Q: Which surface of Bacillus subtilis YdbB, an uncharacterized protein, does this 63-residue minibinder cover?

Target: MSKMQNLLAIANEVKEKHANFSISEVNDHCVRLAVFTGEYDWHHHPDSDELFIVLEGELLIDFKDKETAVLKANDSLLIPKGTVHRTRSYVRTVNLCVEHKQAETVIIEEQPC

Starting binder: QIRFRDGRLNRMTREEFARFLERFNEEEGVRITREDVGYDPFMLIREARKRGELDKLRAFLQQ

A: It covers strand residues around target Asn20 and loops around target Tyr40 and Thr105. All structures and binding changes here are computed, and none is confirmed by measurement. Each design mutates the baseline, meaning the best binder so far.

Q: Tell me if Arg14→Trp compromises binding.

A: Yes, predicted binding is compromised, so arginine stays. In helix 2, it forms a salt bridge with target Glu13 and rests against Phe21. Tryptophan touches both, plus target Val14, but the added surface apparently cannot replace the charge pairing.

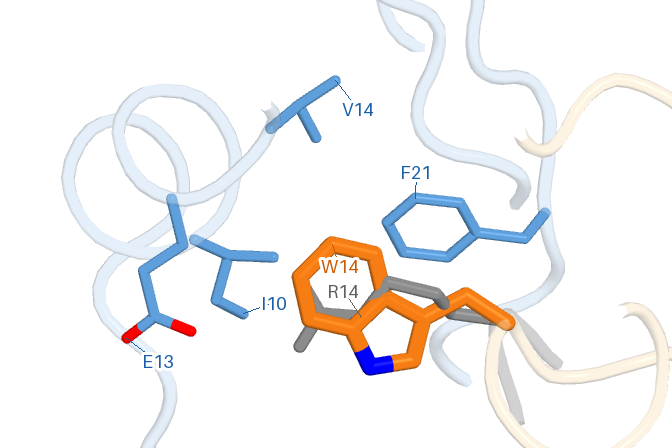
Arg14→Trp beside target Glu13, Val14 and Phe21, with the old side chain gray, the new orange and target residues blue. These views use one predicted model apiece and draw its polar contacts as dashes; the text counts only contacts that most of the models share.

Q: Before I order Ile2→Glu + Arg5→Pro + Asp6→Thr + Asn10→Tyr, does it hurt binding?

A: No, it is predicted to help, and becomes the baseline. In helix 1, position 10 leaves target Lys101 and Ala103 to lie against Asn20 and Arg32, with a backbone bond to Ser22. Binder Thr6 hydrogen-bonds to target Ala103 and Thr105, where aspartate had no lasting contact. Binder loop positions 2 and 5 loosen their hold. The helix contacts may explain the gain, but no mutation is isolated.

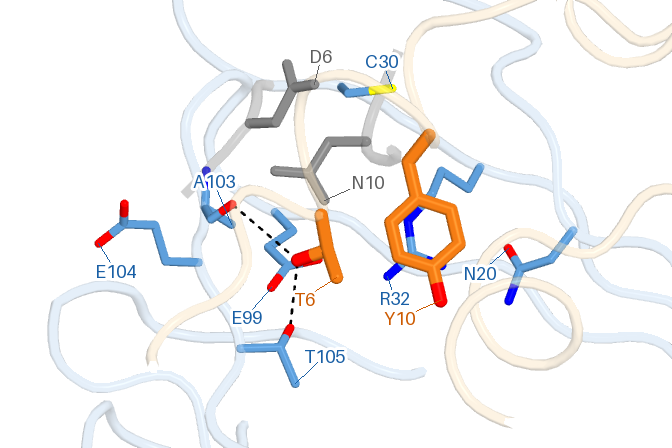
Asn10→Tyr and Asp6→Thr with target Asn20, Arg32, Ala103 and Thr105.

Q: Does Glu27→Ala + Glu28→Arg leave the target bound more firmly than the baseline does?

A: No, about as firmly in the model, and the pair is dropped. Neither helix 2 position engages the target before or after, which may be why their charges matter little.

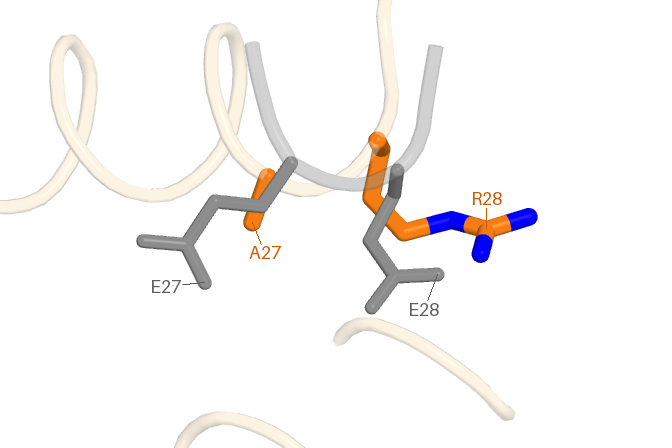
Glu27→Ala + Glu28→Arg, with no target residue close enough to draw.

Q: Classify Ile45→Leu as affinity-enhancing, affinity-reducing or neutral.

A: Neutral, by prediction, so the baseline stands. This helix 3 isoleucine only grazes target Ile107, so there is probably little to lose when leucine falls out of contact.

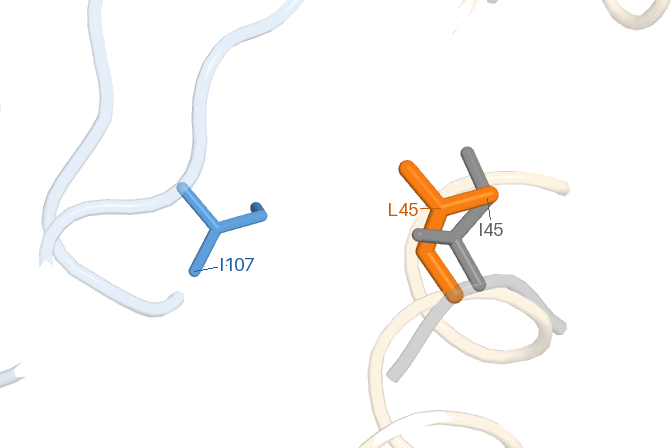
Ile45→Leu beside target Ile107.

Q: Tell me if Phe42→Met compromises binding.

A: It doesn't; it strengthens predicted binding and is kept. From helix 3, phenylalanine meets target Tyr40, Asp41, His43 and Ile107. Methionine keeps Tyr40 and His43 and trades the others for Thr105. A flexible hydrophobic chain may fit here better than a rigid ring.

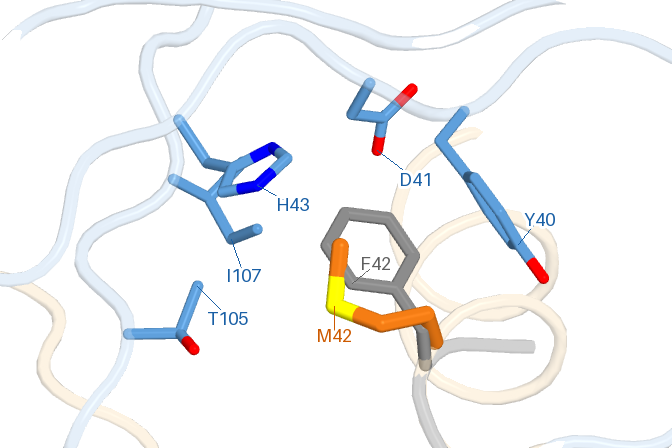
Phe42→Met among target Tyr40, Asp41, His43, Thr105 and Ile107.

Q: Before Tyr39→Val goes on the order sheet, does it hurt binding?

A: No, it is computed to be essentially neutral, and tyrosine stays. In this loop, valine loses target Ala19 but retains contact with Glu16 and Phe21 and backbone bonds to His18 and Asn20. The backbone seems to matter more than the ring.

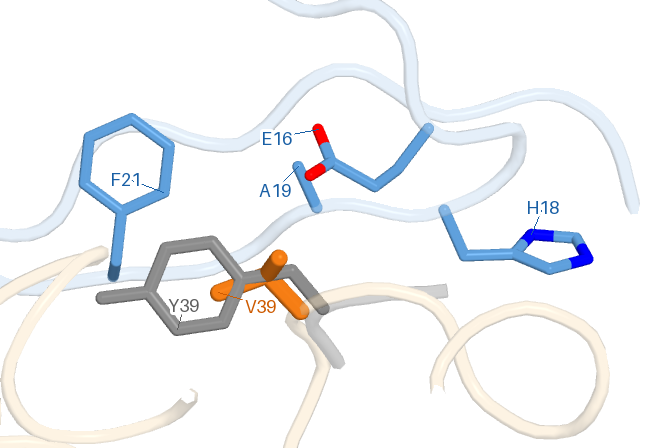
Tyr39→Val with target Glu16, His18, Ala19 and Phe21.

Q: I'm curious whether Arg8→Glu + Ala48→Val + Lys50→Arg + Asp55→Ala holds the target more firmly.

A: No, less firmly in the prediction, so none is adopted. Binder position 8, in helix 1, only brushes target Lys101 either way, and the others, in helices 3 and 4, make no persistent contact. Their contacts don't explain the loss.

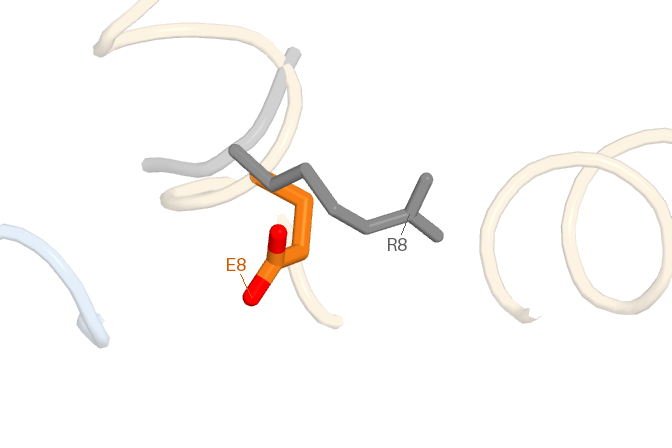
Arg8→Glu, with no target residue near enough to show.

Q: How would you classify Tyr10→Ser for affinity?

A: Strongly affinity-reducing, as modelled, so tyrosine remains. Serine still touches target Arg32 but loses Asn20 and the backbone bond to Ser22. This lone mutation suggests that the broad ring supplies packing that a small polar group cannot.

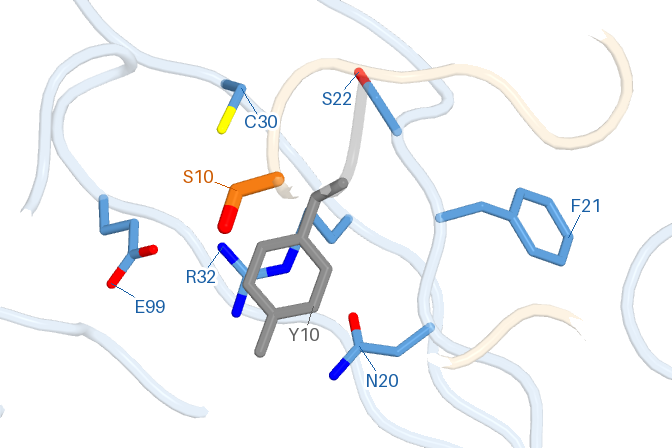
Tyr10→Ser with target Asn20, Ser22 and Arg32.

Q: Tell me if Gly38→Ala + Leu54→Tyr compromises binding.

A: Yes, computed binding weakens, and both are discarded. Binder loop position 38 goes from skimming target Glu16 and His18 to resting on Glu16, while position 54, in helix 4, loses a faint touch on target Glu109. The loop may need glycine's flexibility, but the contacts give no clear cause.

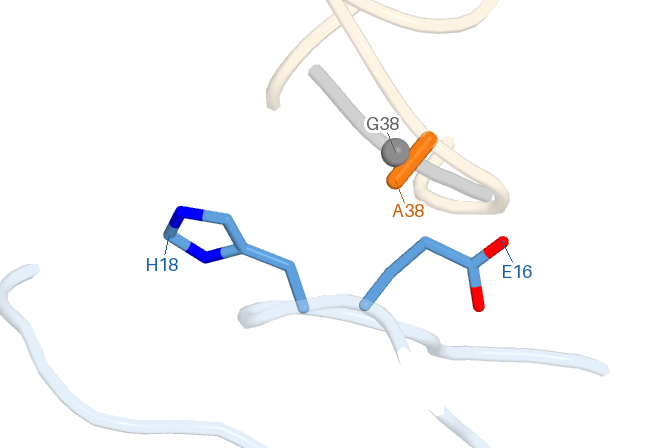
Gly38→Ala beside target Glu16 and His18.

Q: Before I order Gln1→Met + Pro5→Arg + Tyr39→Phe + Asp40→Ser, does binding suffer?

A: Yes, predicted binding suffers badly, and the baseline holds. In the binder's loop, Ser40 keeps target His18 and Ala19 but loses aspartate's contacts with Asn20 and Tyr40, including the hydrogen bond to that tyrosine. Binder Phe39 keeps its backbone bonds but loses target Phe21. Position 1 shifts from target Val106 to Ile108 and Glu109, and position 5 settles against target Glu104 and Val106. Losing aspartate is a plausible cause, though not an isolated one.

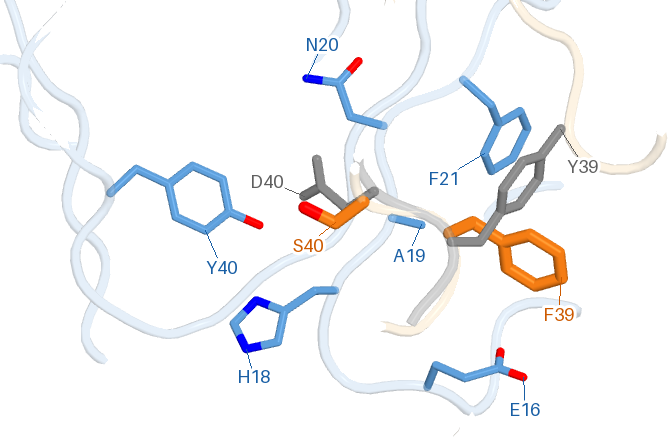
Tyr39→Phe and Asp40→Ser with target His18, Asn20, Phe21 and Tyr40.

Q: Is the target bound more firmly with Phe4→Leu + Tyr39→Val + Asp40→Asn + Met43→Glu?

A: No, far less firmly in the model, so the design is set aside. Binder Leu4 keeps its backbone bond to target Thr105 but loses Ile107. Binder Asn40 still hydrogen-bonds to target Tyr40 but no longer packs against it. In helix 3, Glu43 retains methionine's contacts with target His18 and Tyr40 and adds a hydrogen bond, yet burying a charge there may be costly. Tyr39→Val alone is neutral, which points toward the other mutations or their combination.

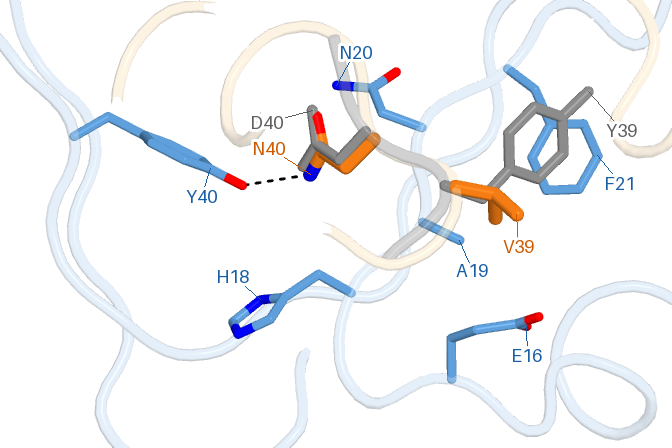
Tyr39→Val and Asp40→Asn with target His18, Ala19, Asn20 and Tyr40.

Q: Classify Glu27→Ala + Ile45→Leu: enhancing, reducing or neutral?

A: Slightly affinity-enhancing, by prediction, and it becomes the baseline. Binder position 27 stays off the interface, and in this background either residue at 45 contacts target Ile107. Elsewhere, binder Leu54 gains contact with target Ile107, and binder Arg46 with target Glu39. Both mutations appear in earlier neutral designs, so subtle repacking is only a tentative explanation.

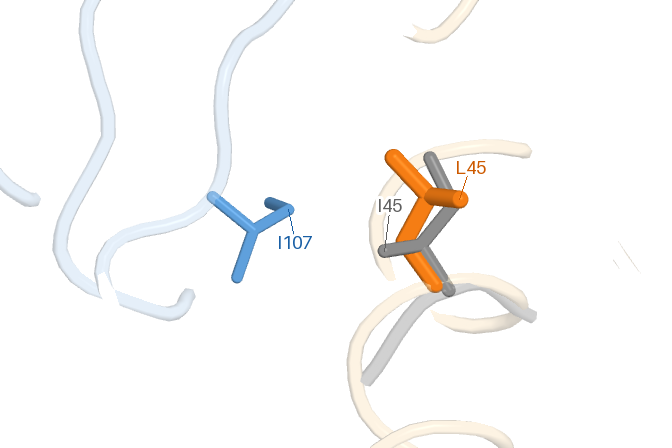
Ile45→Leu next to target Ile107.

Q: Tell me if Pro5→Arg + Tyr10→Asn + Met42→Phe + Leu45→Ile compromises binding.

A: Yes, restoring these starting residues weakens predicted binding, and the baseline is unchanged. Binder Arg5 gains a salt bridge to target Glu104, but binder Asn10 trades target Asn20 and Ser22 for a hydrogen bond to Thr105. Binder Phe42 exchanges target His43 for Ile107, which position 45 still touches. The loss fits the single-mutation evidence for tyrosine and methionine.

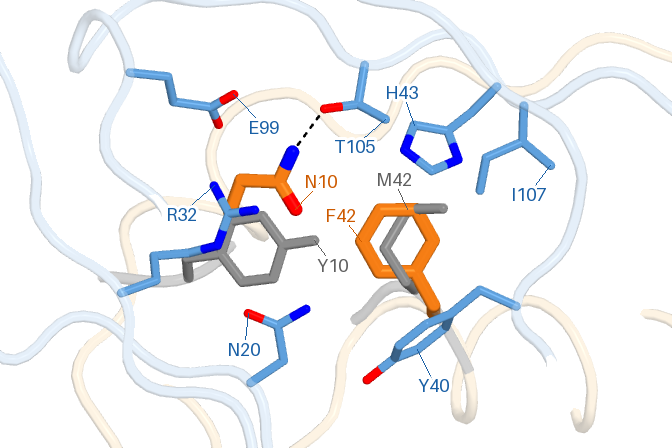
Met42→Phe and Tyr10→Asn with target Asn20, Arg32, Tyr40, His43 and Thr105.

Q: Before I put Tyr10→Gln + Met43→Ile on the order sheet, does it hurt binding?

A: Yes, binding is expected to suffer greatly, so neither is kept. Binder Gln10 holds target Arg32 and hydrogen-bonds to Glu99, but loses Asn20 and Ser22. Binder Ile43 touches target His18 and Tyr40 as methionine does. The missing ring is again suspect, though isoleucine's branched shape could contribute.

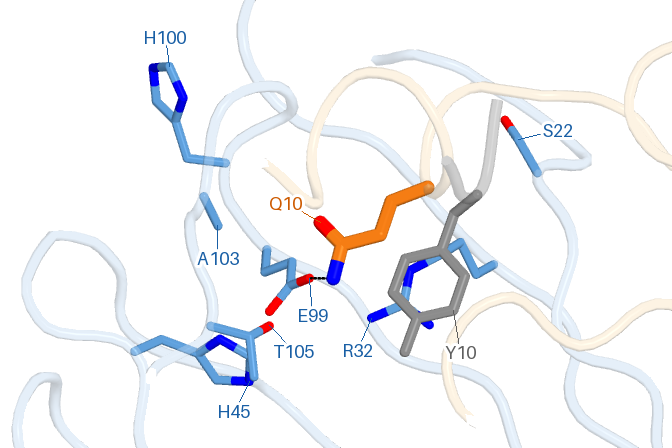
Tyr10→Gln with target Ser22, Arg32 and Glu99.

Q: I'm curious whether Arg3→Glu + Pro5→Arg + Glu26→Ala + Met43→Glu binds more firmly than the baseline.

A: No, far less firmly as computed, and it is not carried forward. Reversing the charge at binder loop position 3 removes salt bridges to target Asp47 and Glu104 and packing against Pro46, leaving a contact with Val106. Binder Glu43 hydrogen-bonds to target His18 but loses Tyr40. Binder Arg5 leans on target Glu104, and position 26 remains out of contact. Either new glutamate could be unwelcome on this acidic surface, but their effects aren't separated.

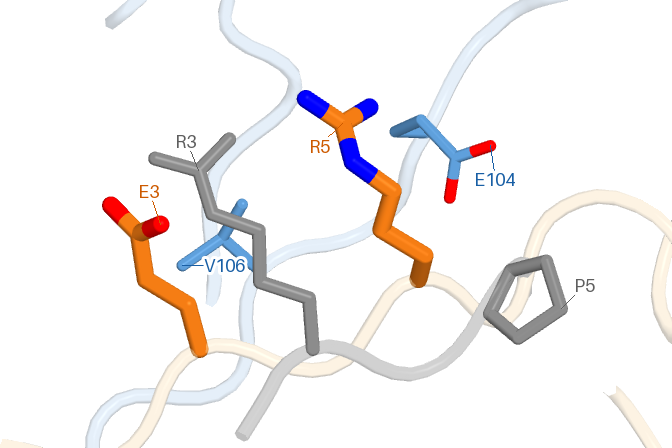
Arg3→Glu and Pro5→Arg near target Glu104 and Val106, with the old binder laid onto the new pose.

Q: Which design is best overall?

A: The one carrying Ile2→Glu + Arg5→Pro + Asp6→Thr + Asn10→Tyr + Glu27→Ala + Phe42→Met + Ile45→Leu. Its interface is confidently modelled, and its predicted binding is far better than the starting binder's.

Final binder: QERFPTGRLYRMTREEFARFLERFNEAEGVRITREDVGYDPMMLLREARKRGELDKLRAFLQQ

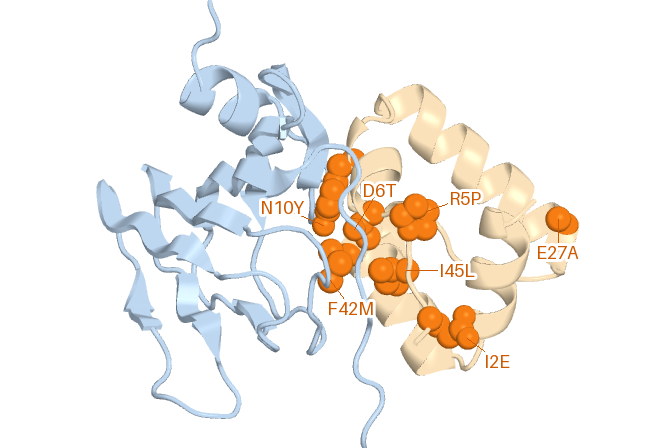
The final complex, with the target pale blue, the binder pale orange and side chains that differ from the start as orange spheres.

Q: What does this target want from a binder?

A: The predictions most clearly favor tyrosine at binder position 10, against target Asn20 and Arg32, and flexible, hydrophobic methionine at 42, against target Tyr40 and His43. They also prefer arginine to tryptophan at 14, near target Glu13 and Glu16.

Combined mutations suggest, less certainly, keeping binder Arg3 for target Asp47 and Glu104, and binder Asp40 and Met43 for target His18 and Tyr40. Binder Phe4, Thr6 and Gly7 hydrogen-bond along the target loop around Thr105, while binder Arg46 and Arg49 pair with target Asp41. Binder position 39 bonds through its backbone and tolerates valine.

The predictions disfavor smaller polar residues at 10, and designs that put glutamate at 3 or 43 or replace the aspartate at 40.